Engineer: The target is methionine--tRNA ligase from Bacillota, with this sequence: MNEDIKIEPISEEFVDFETFSKSDFRVVKIKDCVAVPKSTKLLQFTLDDGTENERTILSGIHAYYEPEDLIGKNVIAILNLPPRKMMGIDSCGMLLSAVYNVGEEEKLHLMIVDENIPAGAKLY

The starting nanobody, numbered sequentially along its chain, is: QLQLVESGGGLVQAGGSLRLSCTASGSTIAMGWFRQGPGKEREFVAVIKVPTGGTYYVDSVKGRFTISRDNAKNTLYLQMNSLKSEDTAVYYCAAVKSALEDFTYWGKGTRVTVSS

The two are predicted to dock like this:
Amino acid sequence: MNEDIKIEPISEEFVDFETFSKSDFRVVKIKDCVAVPKSTKLLQFTLDDGTENERTILSGIHAYYEPEDLIGKNVIAILNLPPRKMMGIDSCGMLLSAVYNVGEEEKLHLMIVDENIPAGAKLY
Amino acid sequence: QLQLVESGGGLVQAGGSLRLSCTASGSTIAMGWFRQGPGKEREFVAVIKVPTGGTYYVDSVKGRFTISRDNAKNTLYLQMNSLKSEDTAVYYCAAVKSALEDFTYWGKGTRVTVSS
Repeated sequence: MNEDIKIEPISEEFVDFETFSKSDFRVVKIKDCVAVPKSTKLLQFTLDDGTENERTILSGIHAYYEPEDLIGKNVIAILNLPPRKMMGIDSCGMLLSAVYNVGEEEKLHLMIVDENIPAGAKLY
Repeated sequence: QLQLVESGGGLVQAGGSLRLSCTASGSTIAMGWFRQGPGKEREFVAVIKVPTGGTYYVDSVKGRFTISRDNAKNTLYLQMNSLKSEDTAVYYCAAVKSALEDFTYWGKGTRVTVSS
């Protein structure tokens, strides 16, 4: 019907570069992805962040993706958020998605990037 | 605010069938059914994802229950076949409106009683 695309306006407030530079955005590789038991929306991601340790992030994007379709993808995350416990699991960061609306319907796209980028590569 | 209204519960003999309905007042990205049996915690039963159409079921109902949705009516269904006494519960419709929100919306529930 009426298919108006609605995008959140760009912020009118400036952030200084020093503050922005404190955010640690990286390319990470999805090693595993599973639905969280007893949750209708959460996916649990096991990520390669370029270190020897695996990183866990939870994300509420299950409605948009089948877990098996995400394994092996390179995505963008902010990694230096304080851990947040979700459904008893520590979530250490946040995966970035682009969101807009078409009429009343939410649209979401996980930021999937070039497969040749090494895990842990920093965004500037 | 998103509202969910369930219907279709009742008393049915073991082996019988029942169909639950739930109408949503607005758009959703996922809808599902949970149930709470006497003295038990609320448990997941089934979910349908609106963008992908994908469905998921708890193992105990797989093959017996079918979740579906009528997009035009914004109505969720649960077809329950081969009912067992352990399926006796209050069934709750649930929905997720947005991946940007941290909460799930719930209906008031509809009771299903399976007699042996």

Analyst: All structures and binding effects here are computational predictions, with no experimental measurements behind them.

Engineer: Is the variant with G to K at binder position 54 worse at binding than the starting design?

Analyst: Yes, it is predicted to be worse. Binder G54 only grazes target E66. Lysine might seem a natural partner for that glutamate, but the variant has no reliable modelled pose, so contacts cannot explain the loss. The starting design remains the running best.

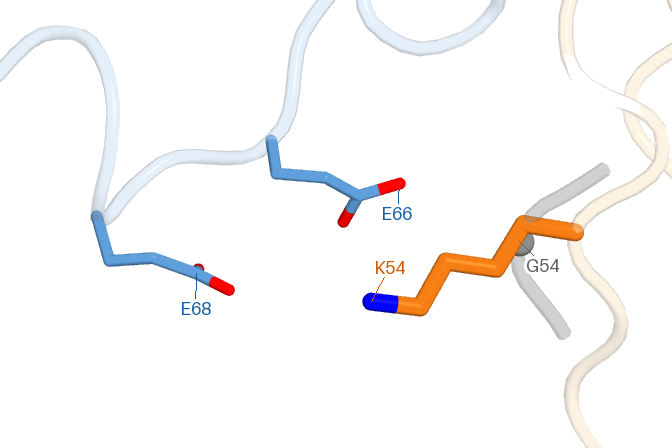
G to K at position 54, with the old residue in gray, the new one in orange, and target E66 and E68 in blue. Only one of the repeated predictions is pictured each time, with dashes for its possible hydrogen bonds; the text counts only contacts that most of the models share.

Engineer: Can I to V at position 29, with T to M at 52, out-bind the running best?

Analyst: No, it is predicted to fall far short. Binder I29 rests against target A63 and Y64, while binder T52 touches Y64 and hydrogen-bonds to target E66. The variant cannot be placed with confidence. Valine is shorter and methionine lacks a hydroxyl, so either replacement could be responsible.

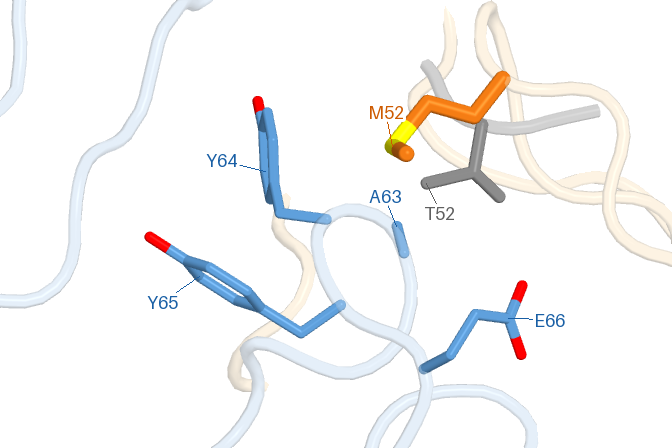
T to M at position 52, overlaid on the earlier pose, with target A63, Y64, Y65 and E66.

Engineer: Consider V to T at position 47 and K to N at 49. Do they raise, lower, or preserve binding?

Analyst: They roughly preserve predicted binding, and neither is kept. Binder N49 retains lysine's contact with target A63 and its hydrogen bond to the H62 backbone, but loses the bond to the target's Y65 backbone and the salt bridge to E66. Binder T47 gains a contact with target T40, which may compensate.

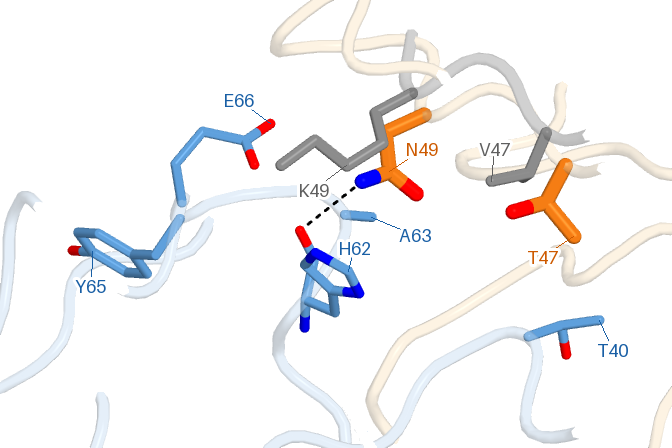
K to N at position 49 and V to T at 47, with target T40, H62, A63, Y65 and E66.

Engineer: Does T to N at position 52, with E to T at 101, disrupt association with the target?

Analyst: Yes, predicted association is severely disrupted. Binder T52 contacts target Y64 and E66, and the backbone of binder E101 hydrogen-bonds to target K41. No dependable pose emerges for the variant, and the two effects cannot be separated.

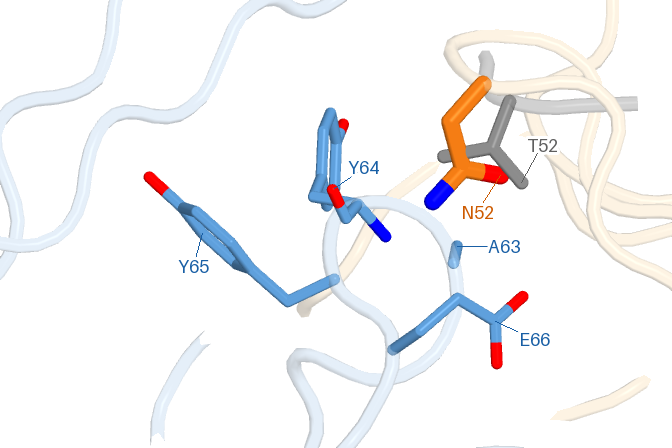
T to N at position 52, with target A63, Y64, Y65 and E66.

Engineer: Is E to W at position 101 worse for binding than the running best?

Analyst: Yes, it is predicted to be far worse, and its placement is uncertain. Binder E101 bonds to target K41 through its backbone, yet the side chain appears to matter. Tryptophan may be too bulky, or the negative charge may help near that lysine.

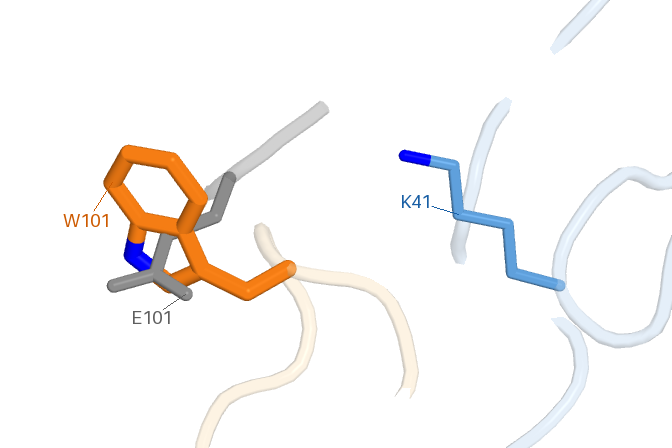
E to W at position 101, with target K41.

Engineer: Can G to K at position 54, with F to T at 103, out-bind the running best?

Analyst: Yes, it is predicted to, and both replacements carry forward. Binder position 54 still only grazes target E66, and neither residue at 103 makes steady contact. Binder I29 gains target E106, while binder T52 loses target Y64 and E66, and binder Y56 loses target H62. Since K54 alone is worse, T103 appears to make the difference, though these contacts do not explain how.

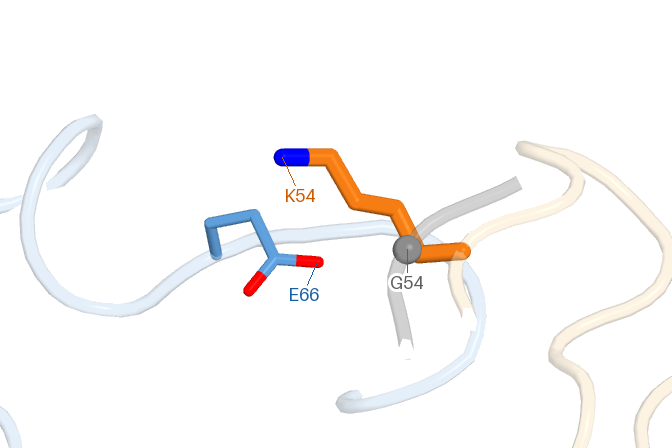
G to K at position 54, with target E66.

Engineer: Consider V to T at position 96 and S to E at 98. Do they raise, lower, or preserve binding?

Analyst: They lower predicted binding sharply. Binder V96 lies against target K41, and binder S98 hydrogen-bonds to target E106. Glutamate at 98 may repel E106, but with two replacements and no trustworthy pose, that is only an inference.

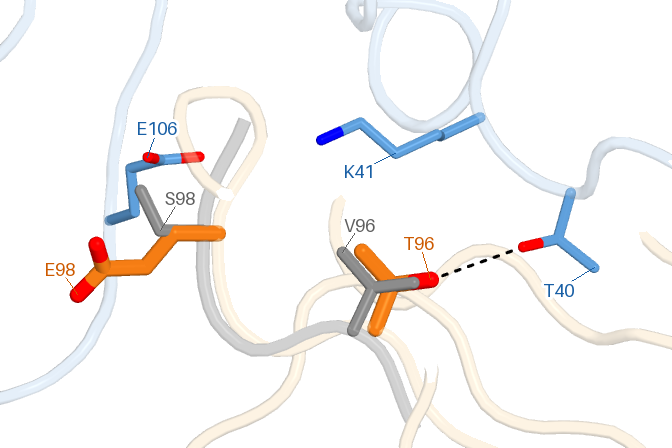
S to E at position 98 and V to T at 96, with target T40, K41 and E106.

Engineer: Does V to D at position 96 disrupt association?

Analyst: No, predicted association is promoted, making this the running best. Like valine, binder D96 sits against target K41, and its negative charge plausibly suits the lysine. Binder Y56 gains a hydrogen bond to target H62. Binder K49 now bonds to the backbone of target T40, giving up its bonds to the H62 and Y65 backbones and its E66 salt bridge.

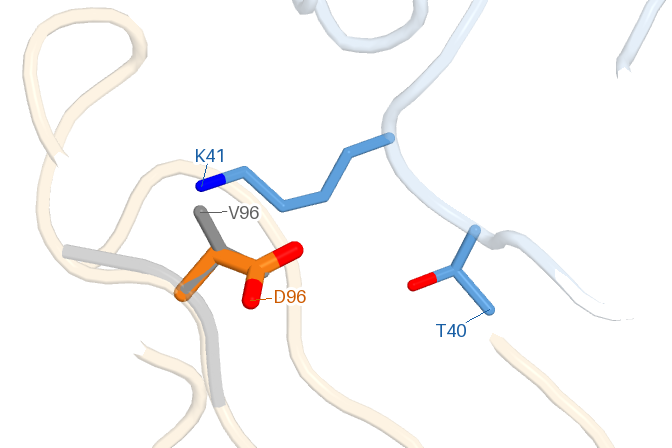
V to D at position 96, with target T40 and K41.

Engineer: Is the variant with P to S at position 51 and T to K at 52 worse at binding than the running best?

Analyst: Yes, it is predicted to be much worse. In the running best, binder P51 presses against target A63 and Y64, and binder T52 again touches Y64. Serine only brushes A63, and lysine finds no steady partner. Lost nonpolar packing may be the cause, though binder S27 also loses its hold on target E104.

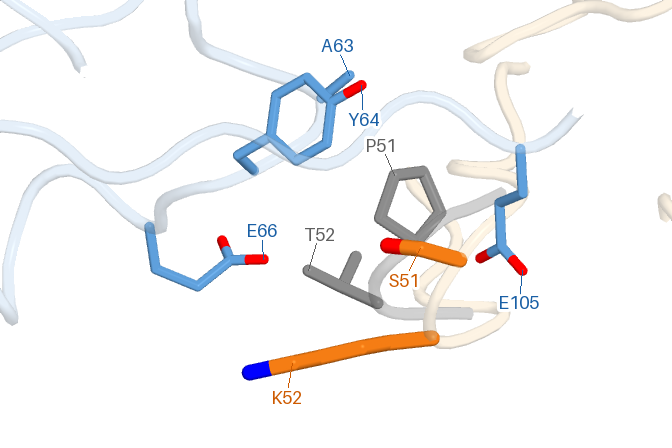
P to S at position 51 and T to K at 52, with target A63, Y64, E66 and E105.

Engineer: Can S to Y at position 27, with S to D at 98, out-bind the running best?

Analyst: No, its computed binding falls far short. Binder Y27 gives up serine's hydrogen bond to the target E104 backbone but lies along E104 and E105. Binder D98 gains a backbone bond to target K41, yet loses the bond to target E106 and puts a like charge beside it. Repulsion would fit the earlier result with glutamate at 98.

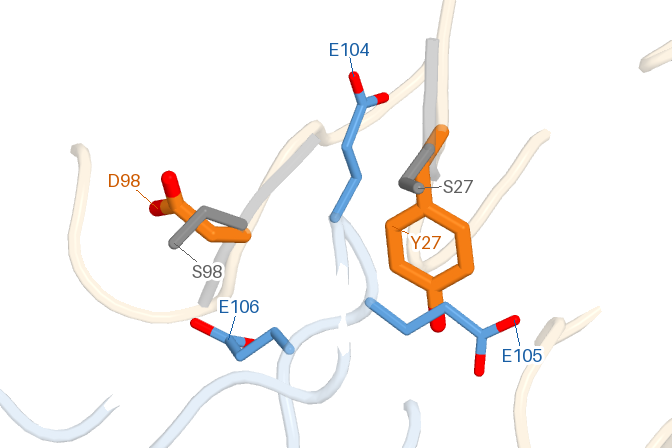
S to Y at position 27 and S to D at 98, with target E104, E105 and E106.

Engineer: Consider S to Y at position 27 with K to F at 49. Does that raise, lower, or preserve binding?

Analyst: It raises predicted binding, and both are kept. Binder Y27 spans target E104, E105 and E106, where serine reaches only E104. Binder F49 trades lysine's hydrogen bond to the target T40 backbone for packing against T40, while still covering H62 and A63. Binder D96 gains a hydrogen bond to target T40. The broad rings may fit these surfaces better, but neither replacement is tested alone.

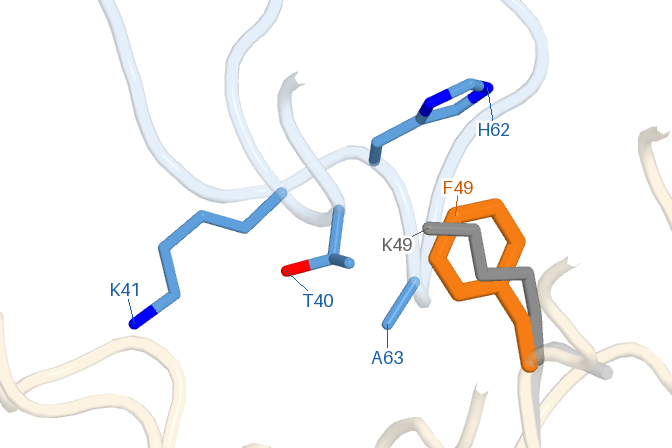
K to F at position 49, with target T40, K41, H62 and A63.

Engineer: Does P to I at position 51 disrupt association?

Analyst: Yes, modelled association weakens. Binder P51 touches target A63 and Y64, whereas isoleucine keeps only Y64. That tyrosine also loses binder T52 and gains binder A99. Proline's compact, rigid ring may hold the loop in a shape that suits this helix.

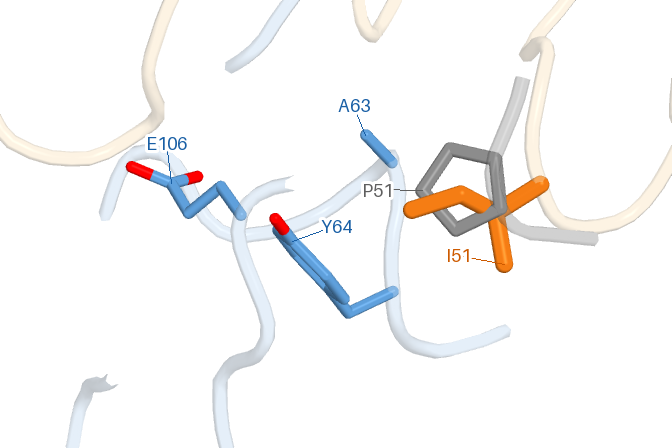
P to I at position 51, with target A63, Y64 and E106.

Engineer: Is the variant with Y to H at position 56 worse at binding than the running best?

Analyst: No, it is predicted to be better and becomes the running best. Binder H56 keeps tyrosine's hydrogen bond to target E66 but no longer leans on target H62. The smaller ring may make that bond more comfortably, although the contacts alone do not explain the gain.

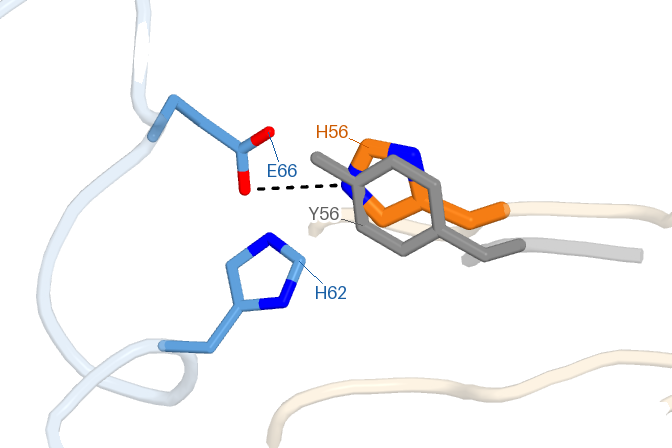
Y to H at position 56, with target H62 and E66.

Engineer: Can D to S at position 96, with A to G at 99, out-bind the running best?

Analyst: No, it is expected to fall short. Binder D96 has a hydrogen bond to target T40 and, by now, a salt bridge to target K41. Serine loses both and scarcely reaches K41. Binder G99 keeps alanine's backbone bond to target E106, so losing aspartate is the likelier cause, though glycine's flexibility could contribute.

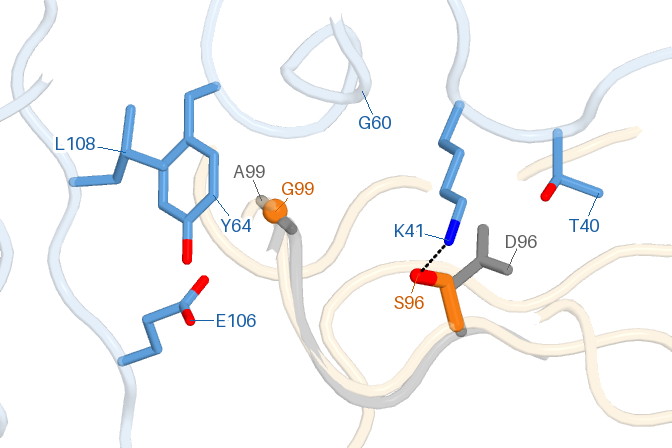
A to G at position 99 and D to S at 96, with target residues including T40, K41 and E106.

Engineer: Consider Y to F at position 27 and I to N at 29. Do they raise, lower, or preserve binding?

Analyst: They lower predicted binding. Binder F27 keeps target E105 but loses E104. Binder N29 keeps target A63 and hydrogen-bonds to E106, but loses Y64. The salt bridge from binder D96 to target K41 also disappears. The new bond apparently cannot offset these losses.

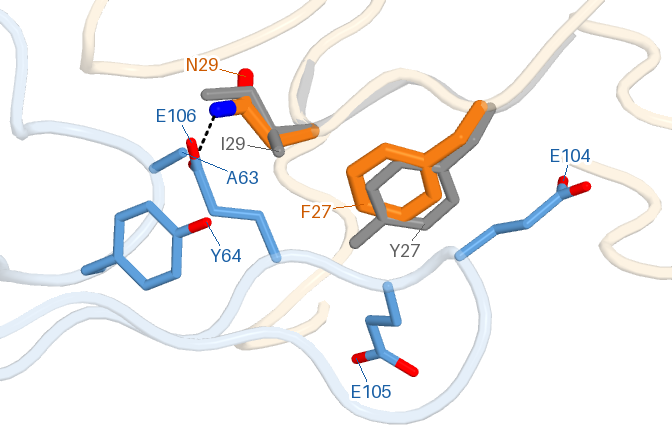
I to N at position 29 and Y to F at 27, with target A63, Y64 and E104 to E106.

Engineer: Does I to L at position 29 disrupt association?

Analyst: Yes, predicted association is weakened. Binder L29 still meets target A63 and Y64 but misses E106, which isoleucine reaches. The two side chains are alike in size and hydrophobicity, so the position of the branch probably matters.

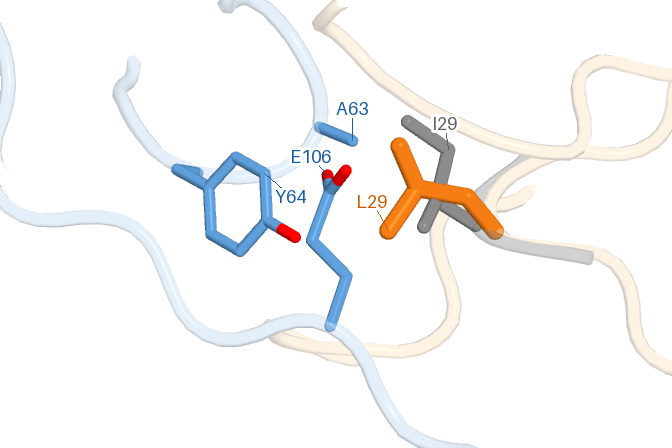
I to L at position 29, with target A63, Y64 and E106.

Engineer: Is the variant with Y to L at position 27 and S to T at 98 worse at binding than the running best?

Analyst: No, it is predicted to be about equivalent, and the running best stands. Binder T98 retains a hydroxyl, along with serine's hydrogen bond to target E106 and backbone bond to target K41. Binder L27 keeps target E104 but loses E105, and binder I29 loses target Y64, at little apparent net cost.

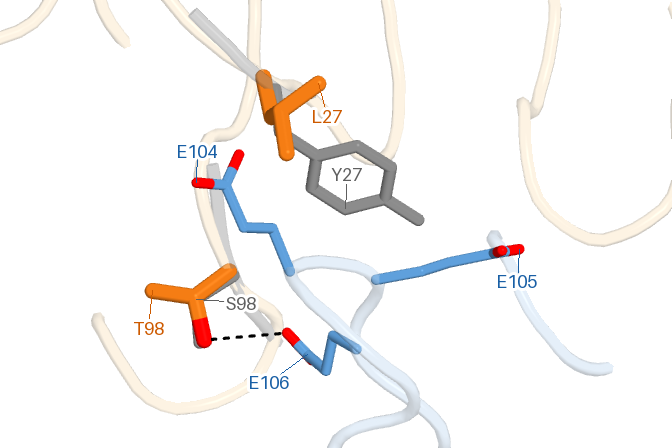
S to T at position 98 and Y to L at 27, with target E104, E105 and E106.

Engineer: Can P to V at position 51, with D to L at 102, out-bind the running best?

Analyst: No, it is predicted to fall short. Binder V51 keeps target Y64 but loses A63, as isoleucine does there. Binder D102 forms a salt bridge with target R84, whereas leucine only skims target K41, R84 and M86. Either loss could account for the decline.

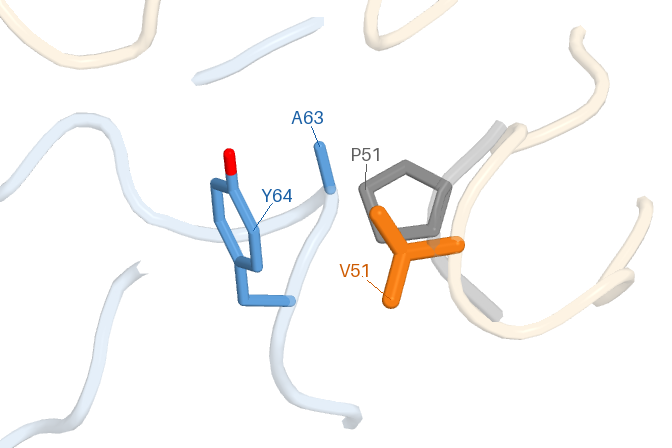
P to V at position 51, with target A63 and Y64.

Engineer: Which design is best overall?

Analyst: It carries S to Y at position 27, K to F at 49, G to K at 54, Y to H at 56, V to D at 96 and F to T at 103. It is predicted to bind far better than the start, with a confidently modelled interface.

Its sequence is: QLQLVESGGGLVQAGGSLRLSCTASGYTIAMGWFRQGPGKEREFVAVIFVPTGKTHYVDSVKGRFTISRDNAKNTLYLQMNSLKSEDTAVYYCAADKSALEDTTYWGKGTRVTVSS

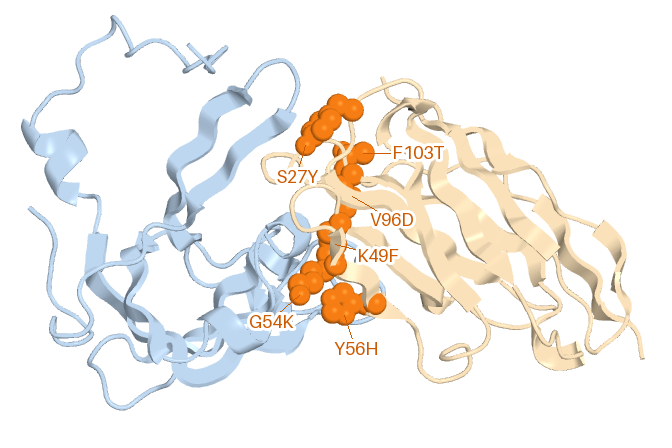
The whole final complex, with the target in pale blue, the binder in pale orange, and side chains that differ from the start as orange spheres.

Engineer: What does this target want from a binder?

Analyst: The predictions favor well-shaped nonpolar side chains against the target's H62, A63 and Y64 helix, supplied by binder I29, F49 and P51, with T52 alongside. They also favor a large side chain such as binder Y27 along target E104 and E105, and histidine at binder 56 to hydrogen-bond with target E66.

Acidic side chains suit the target's basic residues: binder D96 pairs with target K41, binder D102 with target R84, and binder E41 with target K38. The binder backbone at 98, 101 and 103 also bonds to target K41, while a small hydroxyl side chain at binder 98 suits target E106.

The predictions argue against leucine at binder 29, replacing proline at 51, and tryptophan at 101. Less directly, because the evidence comes from paired replacements, they disfavor an acid at 98, replacing threonine at 52, and removing the charge at 96 or 102.